Interviewer: The target is the GW domain of the bifunctional autolysin from Staphylococcus epidermidis.

Target sequence: SPVKINQTYNVKPGVKLHTVPWGTYNQVAGTVSGKGDQTFKATKQQQIDKATYLYGTVNGKSGWISKYYLTAPSK

Starting minibinder: SKERLDRFLKMRDLLEKAQDREAIRLHDNVAGVFSDGASLEEILKIMRELEEAIKKAKSPIVRNVLIMLLRELRELYAALQ

Backbone model:
């Protein structure tokens, strides 16, 4: 089951958010918009086999994104 | 790398259009290997799963994506030897 987190990541426009971790075409919750890196505020994490998925919000849209498409913010 | 990330996004879009849930799972596991790392044993297990999925694939598009994913892992495995 998902575990609660409170973490911020960068994500590029064009990455999809899904309603379930390994969602298909009809389960798209939104697509990251804007120019350059956007801020994804993650509140849940779920690992399924080798895949790690984060649930969060970006551009006012919420959904699951694979951790592969997320990068830590610069300091 | 940026190039690999773009390839993975394109591959995922194709699998989503085909609505092949098992292939999507395998794709995301391969992405996880590159994101979080994996042992050689974990990589070999996913490679075997990809080989089986390739044999069972009904869609030529899905089959080709699975072959590309297997190639990504084979290249990684060779680099780790």
């Amino acid at each position: 089951s998902p575990v609660k987190i409170n973490q911020t990541y960068n994500v590029k426009p064009g990455v999809k958010l899904h309603t379930v971790p390994w969602g298909t075409y009809n389960q798209v919750a939104g697509t990251v918009s804007g120019k350059g890196d956007q801020t994804f505020k993650a509140t849940k994490q779920q690992q399924i086999d080798k895949a790690t998925y984060l649930y969060g919000t970006v551009n006012g849209k919420s959904g699951w994104i694979s951790k592969y498409y997320l990068t830590a913010p610069s300091k | 790398s940026k190039e690999r990330l773009d390839r993975f996004l394109k591959m995922r879009d194709l699998l989503e259009k085909a609505q092949d849930r098992e292939a999507i799972r395998l794709h995301d596991n391969v992405a996880g290997v590159f994101s979080d790392g994996a042992s050689l044993e974990e990589i070999l297990k996913i490679m075997r799963e990809l080989e089986e999925a390739i044999k069972k694939a009904k869609s030529p598009i899905v089959r080709n994506v699975l072959i590309m994913l297997l190639r990504e892992l084979r290249e990684l495995y060779a680099a780790l030897q």

Designer: Every structure and every effect on binding here is a computed prediction, not a measurement.

Interviewer: The first round is E16I+N29D+F34V. Binder E16 contacts target K16, H18, T24 and Y25, N29 hydrogen-bonds to the backbone of target K50 and A51, and F34 rests on target Y68. Keep or toss, binding-wise?

Designer: Either. Predicted binding is about the same, so the starting design remains the baseline. I16 loses the links to target K16 and H18 but gains a backbone hydrogen bond with Y25, while D29 sits near the like-charged target D49. Gains and losses may cancel.

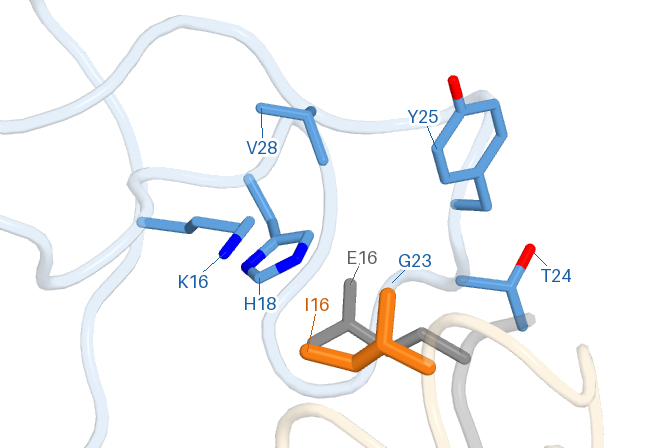
E16I beside target K16, H18, T24 and Y25, with the old side chain gray, the new one orange and target residues blue. Throughout, dashed lines are the polar contacts of just the one model drawn; the description keeps to bonds found in a majority of the models.

Interviewer: What does N29R do to binding, given that asparagine's bonds to target K50 and A51?

Designer: It weakens predicted binding. Arginine forms a salt bridge with target D49 but gives up both backbone bonds, which probably suit a short amide better.

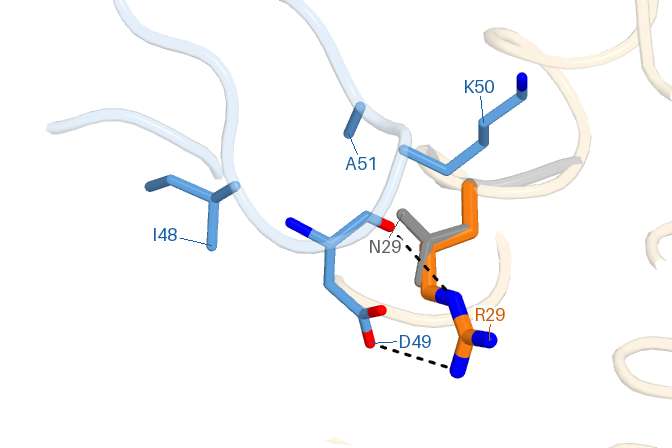
N29R beside target D49, K50 and A51.

Interviewer: Binder L9 lies against target V15 and Y69, and A31 and S35 against target Y68. With L9R+A31F+S35I, is binding tightened or loosened?

Designer: Loosened, the prediction suggests. All three keep their partners, and R9 adds a bond to target G14's backbone, but binder R4 and L5 lose their tyrosine contacts. The added bulk may displace them.

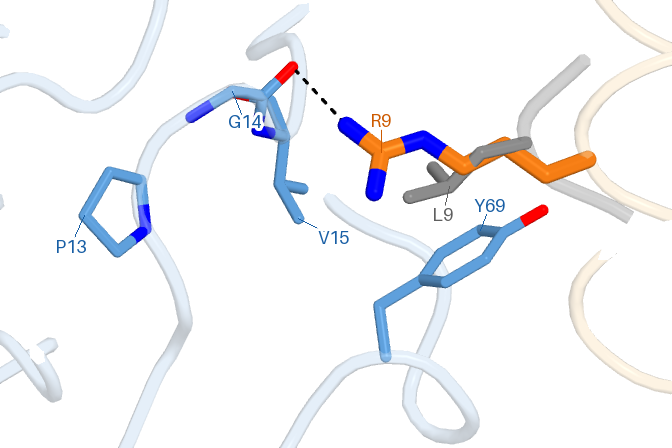
L9R beside target G14, V15 and Y69.

Interviewer: F8I+L9V+N29Q changes the residues touching target Y68, V15, Y69, K50 and A51. Keep or toss?

Designer: Toss; predicted binding worsens sharply. The binder can't be placed reliably on the target, so there are no contacts to explain the drop or single out a replacement.

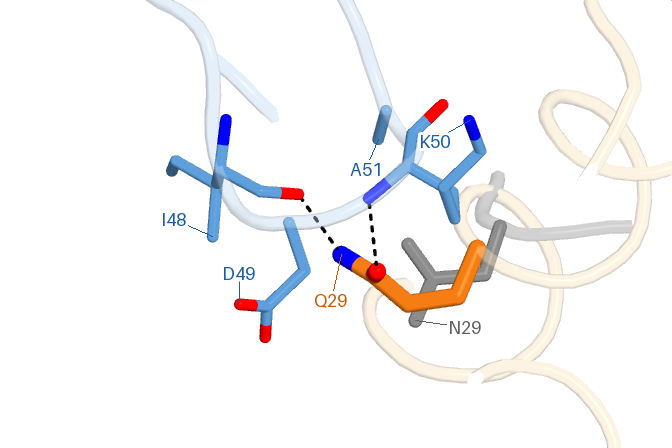
N29Q with target D49, K50 and A51.

Interviewer: Binder R21 leans on target W22. What does R21M do to binding?

Designer: Nothing notable; predicted binding holds steady, and R21 stays. Methionine touches target W22 and T24, plausibly standing in for arginine's hydrocarbon stem.

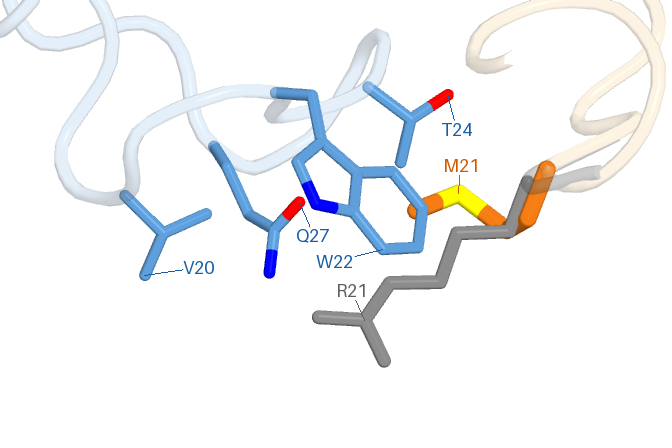
R21M beside target W22 and T24.

Interviewer: In L5N+L9Q+E16H, the outgoing leucines cover target V15, Y68 and Y69, and the glutamate pairs with target K16 and H18. Tightened or loosened?

Designer: Loosened, as modelled. N5 and Q9 hydrogen-bond to the tyrosines and H16 to target H18, but both salt bridges to target K16 vanish. The new bonds may not repay the lost hydrophobic cover and charge pairing.

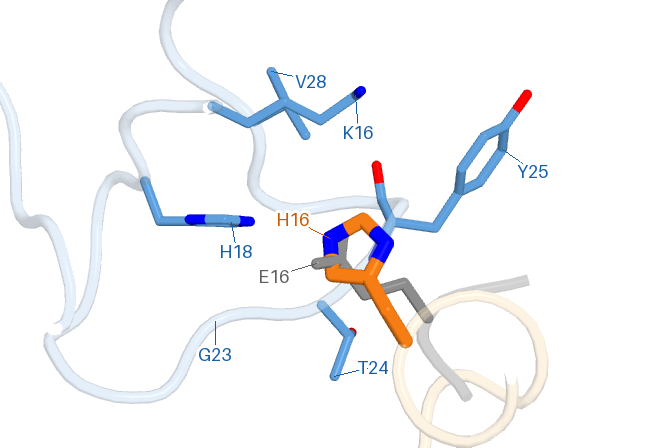
E16H beside target K16, H18 and Y25.

Interviewer: L9I+E16Y+K17I alters the leucine on target V15 and Y69, that same glutamate, and a lysine with no stable partner. Keep or toss?

Designer: Toss; computed binding worsens. I9 keeps its partners, I17 stays free, and Y16 spreads across target K16, H18, T24, Y25 and V28 without the salt bridge. Binder I24 leaves target T24, perhaps because the large ring crowds that loop.

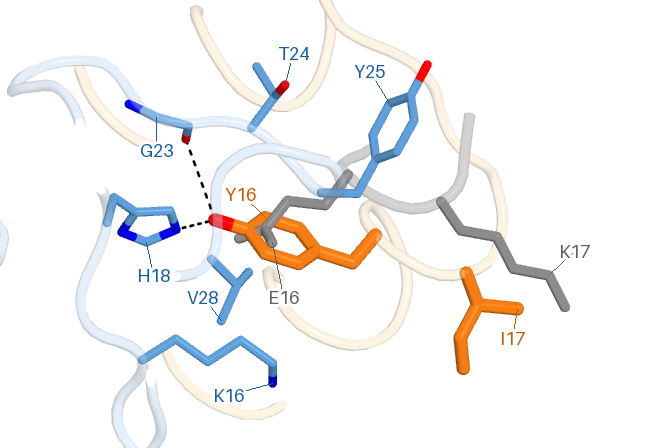
E16Y+K17I with target K16, H18, T24 and Y25.

Interviewer: What does E16D do, shortening the side chain that meets target K16, H18, T24 and Y25?

Designer: It strengthens predicted binding and enters the baseline. D16 drops the salt bridge, keeps the other partners and adds a backbone-to-backbone bond with target Y25. Binder R21 now reaches target T24 and Q27, so the shorter acid may let the loop settle closer.

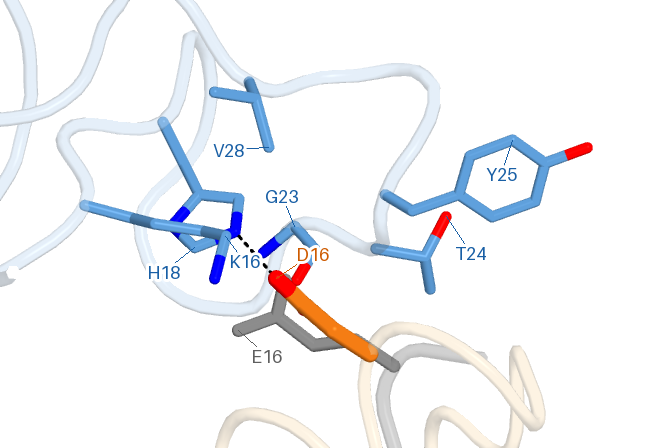
E16D beside target H18, T24 and Y25.

Interviewer: Binder R21 now touches target W22 and T24 and hydrogen-bonds to Q27. With R21K, is binding tightened or loosened?

Designer: Loosened, by the look of the model. Lysine preserves the charge and packing but misses target Q27, suggesting that arginine's reach and branched head matter here.

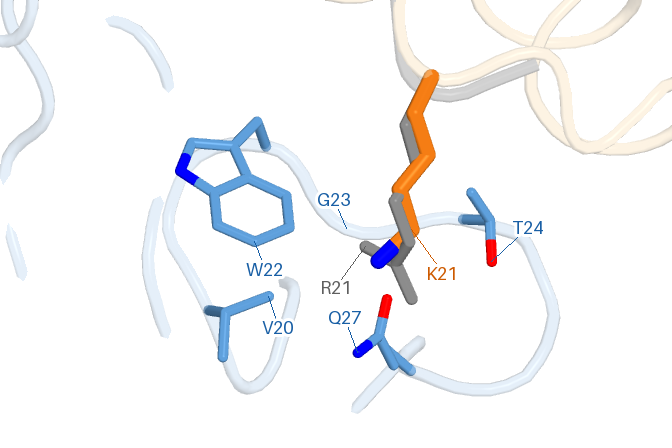
R21K beside target W22, T24 and Q27.

Interviewer: R12L removes an arginine bonded to the backbone of target G23. Keep or toss?

Designer: Toss; predicted binding is far worse. Leucine settles on target Y69 instead, and binder D16 loses its contacts with target H18 and T24. Arginine probably anchors the loop for its neighbor too.

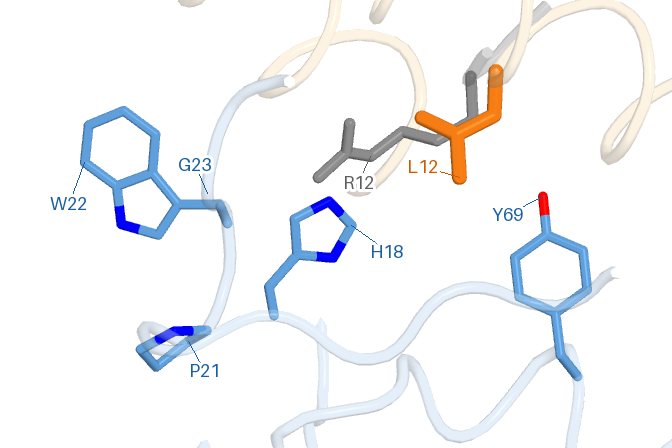
R12L with target H18, G23 and Y69.

Interviewer: Binder K2 has no steady partner, L9 meets target V15 and Y69, and E42 pairs with target K50. What does K2D+L9I+E42W do?

Designer: It weakens modelled binding. D2 only grazes target K12, I9 keeps leucine's partners, and W42 lies against target D49 and K50. The lost salt bridge is one possible cause, though L9I has now appeared in two losing combinations.

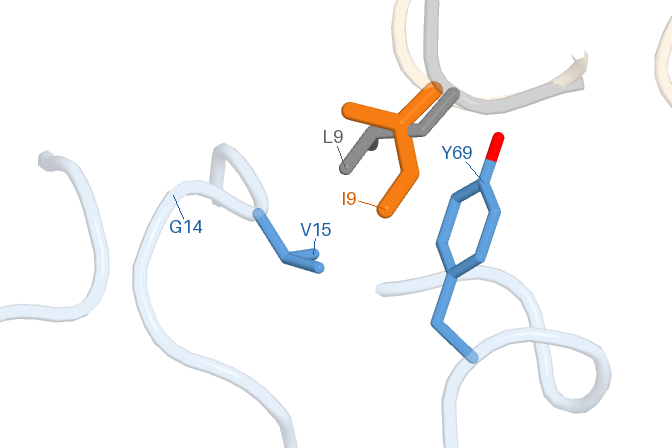
L9I beside target V15 and Y69.

Interviewer: Binder R21 holds target W22, T24 and Q27, H27 brushes target Y69, and A31 touches target Y68. With R21V+H27I+A31F, tightened or loosened?

Designer: Greatly loosened, in the prediction. V21 retains only target T24, I27 has no lasting contact, and F31 stays on target Y68, while binder L5, F8 and L9 each lose a contact. A weaker hold on the loop and crowding near the tyrosines could both contribute.

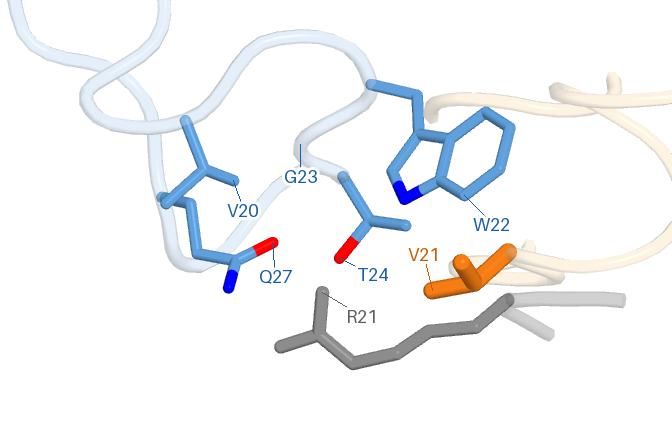
R21V with target W22, T24 and Q27.

Interviewer: In K2E+L5M+N64K, only L5 starts with steady contacts, on target Y68 and Y69. Keep or toss?

Designer: Keep; predicted binding improves, and all three join the baseline. E2 forms a salt bridge with target K12, M5 covers both tyrosines and bonds through its backbone to target Y68, and K64 has no steady partner. Flexible methionine may fit the rings better, but this round can't assign credit.

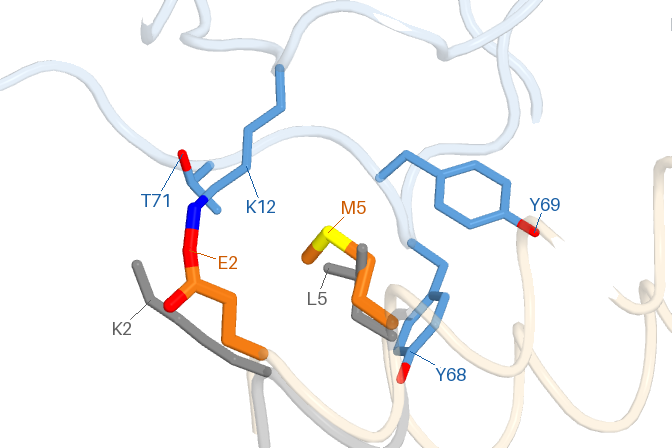
L5M+K2E beside target K12, Y68 and Y69.

Interviewer: What does the reversal E2K do, undoing that pairing with target K12?

Designer: Nothing notable to computed binding, so E2 stays. K2 makes no stable contact, and binder D6 takes over target K12. Either that bridge matters little or the two acids can substitute for each other.

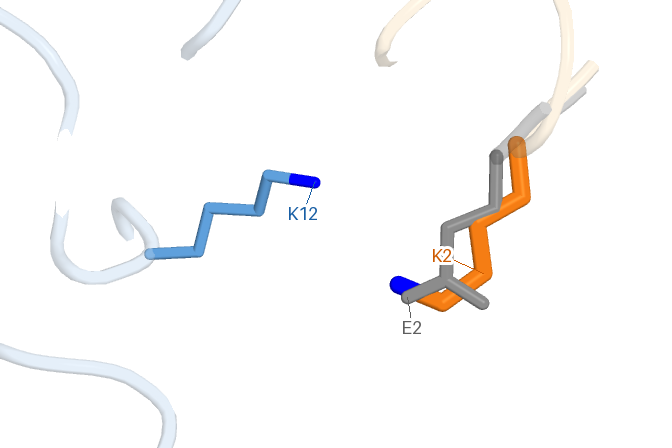
E2K with target K12.

Interviewer: R12N puts a small polar residue where arginine reaches target G23. Tightened or loosened?

Designer: Loosened, going by the model. Asparagine merely skims target Y69, and binder D16 loses its backbone-to-backbone bond with target Y25. Like leucine, it seems too short to do arginine's job.

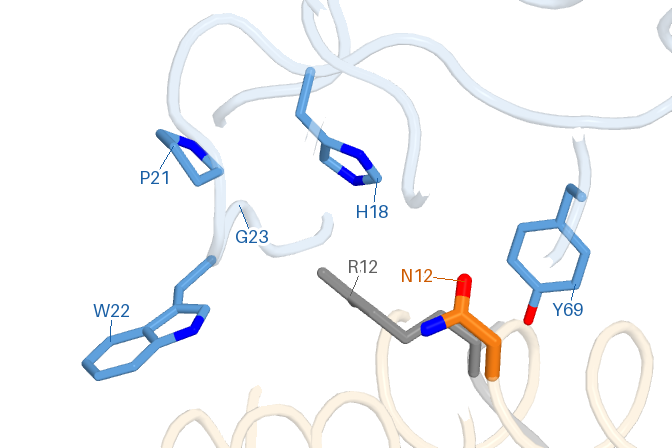
R12N with target G23 and Y69.

Interviewer: Binder R4 rests on target Y68, K17 grazes target Y25, and Q19 touches target T24. R4Y+K17V+Q19I: keep or toss?

Designer: Toss; binding is expected to worsen. I19 adds packing with target Y25, but Y4 and V17 make only glancing contacts, and binder D36 loses its salt bridge to target K67. That loss may contribute.

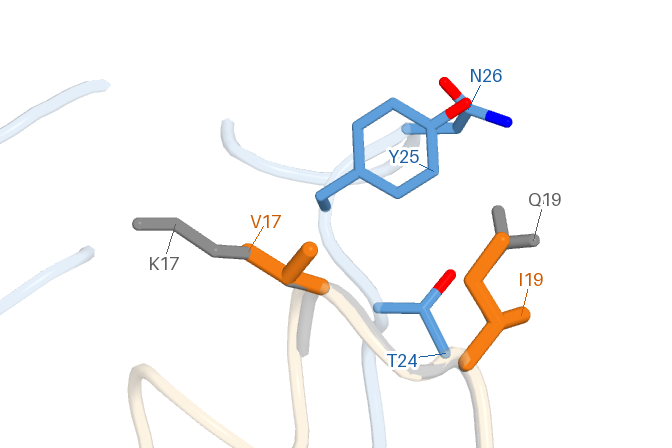
Q19I+K17V with target T24 and Y25.

Interviewer: Binder F8 sits against target Y68 and Y69. What does F8V do?

Designer: It weakens predicted binding. Valine still touches both, so the partners alone don't explain it; presumably the aromatic ring covers more of their surface.

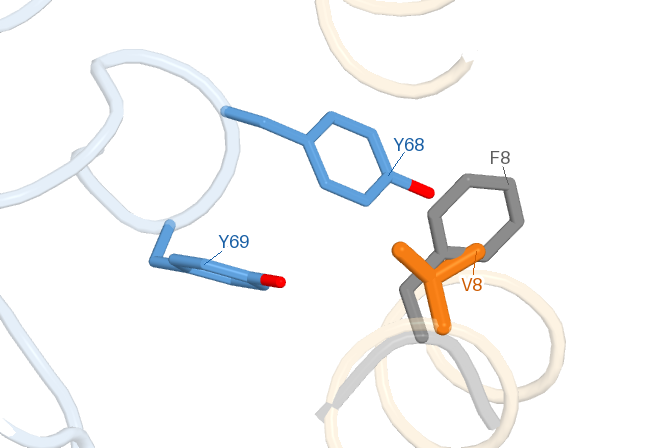
F8V beside target Y68 and Y69.

Interviewer: With L9V alone, trimming the leucine on target V15 and Y69, is binding tightened or loosened?

Designer: Tightened, by the prediction, and V9 enters the baseline. It touches only target Y69 and adds nothing new, so contacts don't explain the gain. It also belonged to the badly faring F8I+L9V+N29Q, which shows that a combination's result needn't hold for each part.

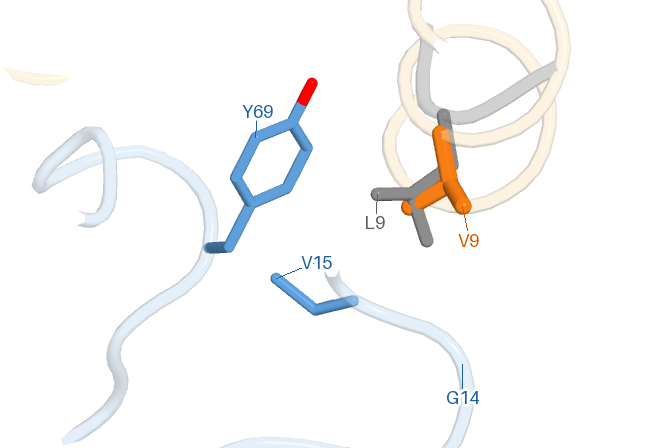
L9V with target V15 and Y69.

Interviewer: Binder R21 engages target W22, T24 and Q27, R25 touches target W22 and pairs with D49, and S35 meets target Y68. R21N+R25M+S35I: keep or toss?

Designer: Toss; predicted binding falls steeply, and no trustworthy arrangement of the complex emerges. Removing both arginines may release the target's loops, but S35I can't be ruled out.

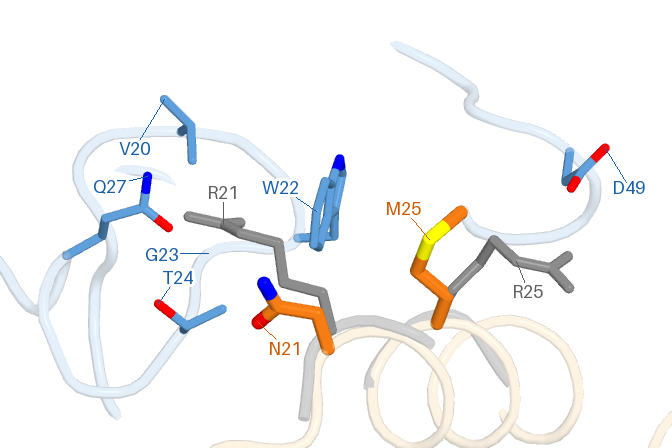
R21N+R25M with target W22, Q27 and D49.

Interviewer: Which design comes out best overall?

Designer: The one carrying K2E+L5M+L9V+E16D+N64K. It is predicted to bind far better than the start, with a confidently modelled interface.

Final sequence: SEERMDRFVKMRDLLDKAQDREAIRLHDNVAGVFSDGASLEEILKIMRELEEAIKKAKSPIVRKVLIMLLRELRELYAALQ

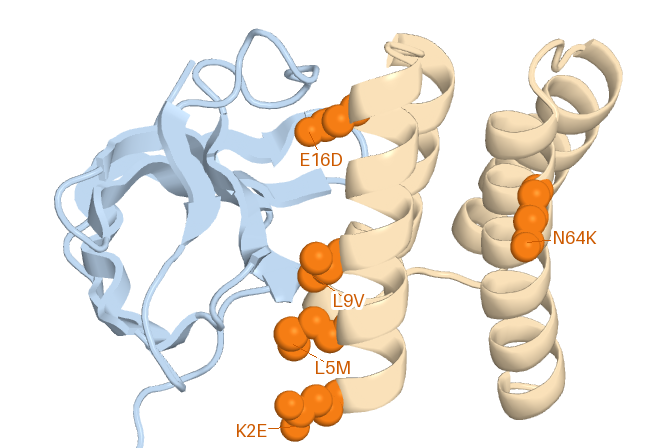
The final complex, with the target pale blue, the binder pale orange and the changed side chains as orange spheres.

Interviewer: So what does this target want from a binder?

Designer: The predictions favor fitted hydrophobic cover over target Y68 and Y69: on the binder's first helix, methionine or leucine at 5, phenylalanine at 8 and a compact valine at 9. Along target H18 to Q27, they favor polar groups of the right length: arginine at binder 12 and a short aspartate at 16. At binder 21, on the second helix, arginine beats lysine, though methionine is tolerated in the starting design.

Around target D49 to Y53, the favored design keeps binder R25, D28, N29, D36 and E42 for salt bridges and hydrogen bonds, though only N29 is tested alone. The predictions argue against shrinking binder F8 or R12 and against arginine at 29. Less certainly, because the evidence comes from combinations, they disfavor polar residues at 5 and 9 and extra bulk at 31 and 35.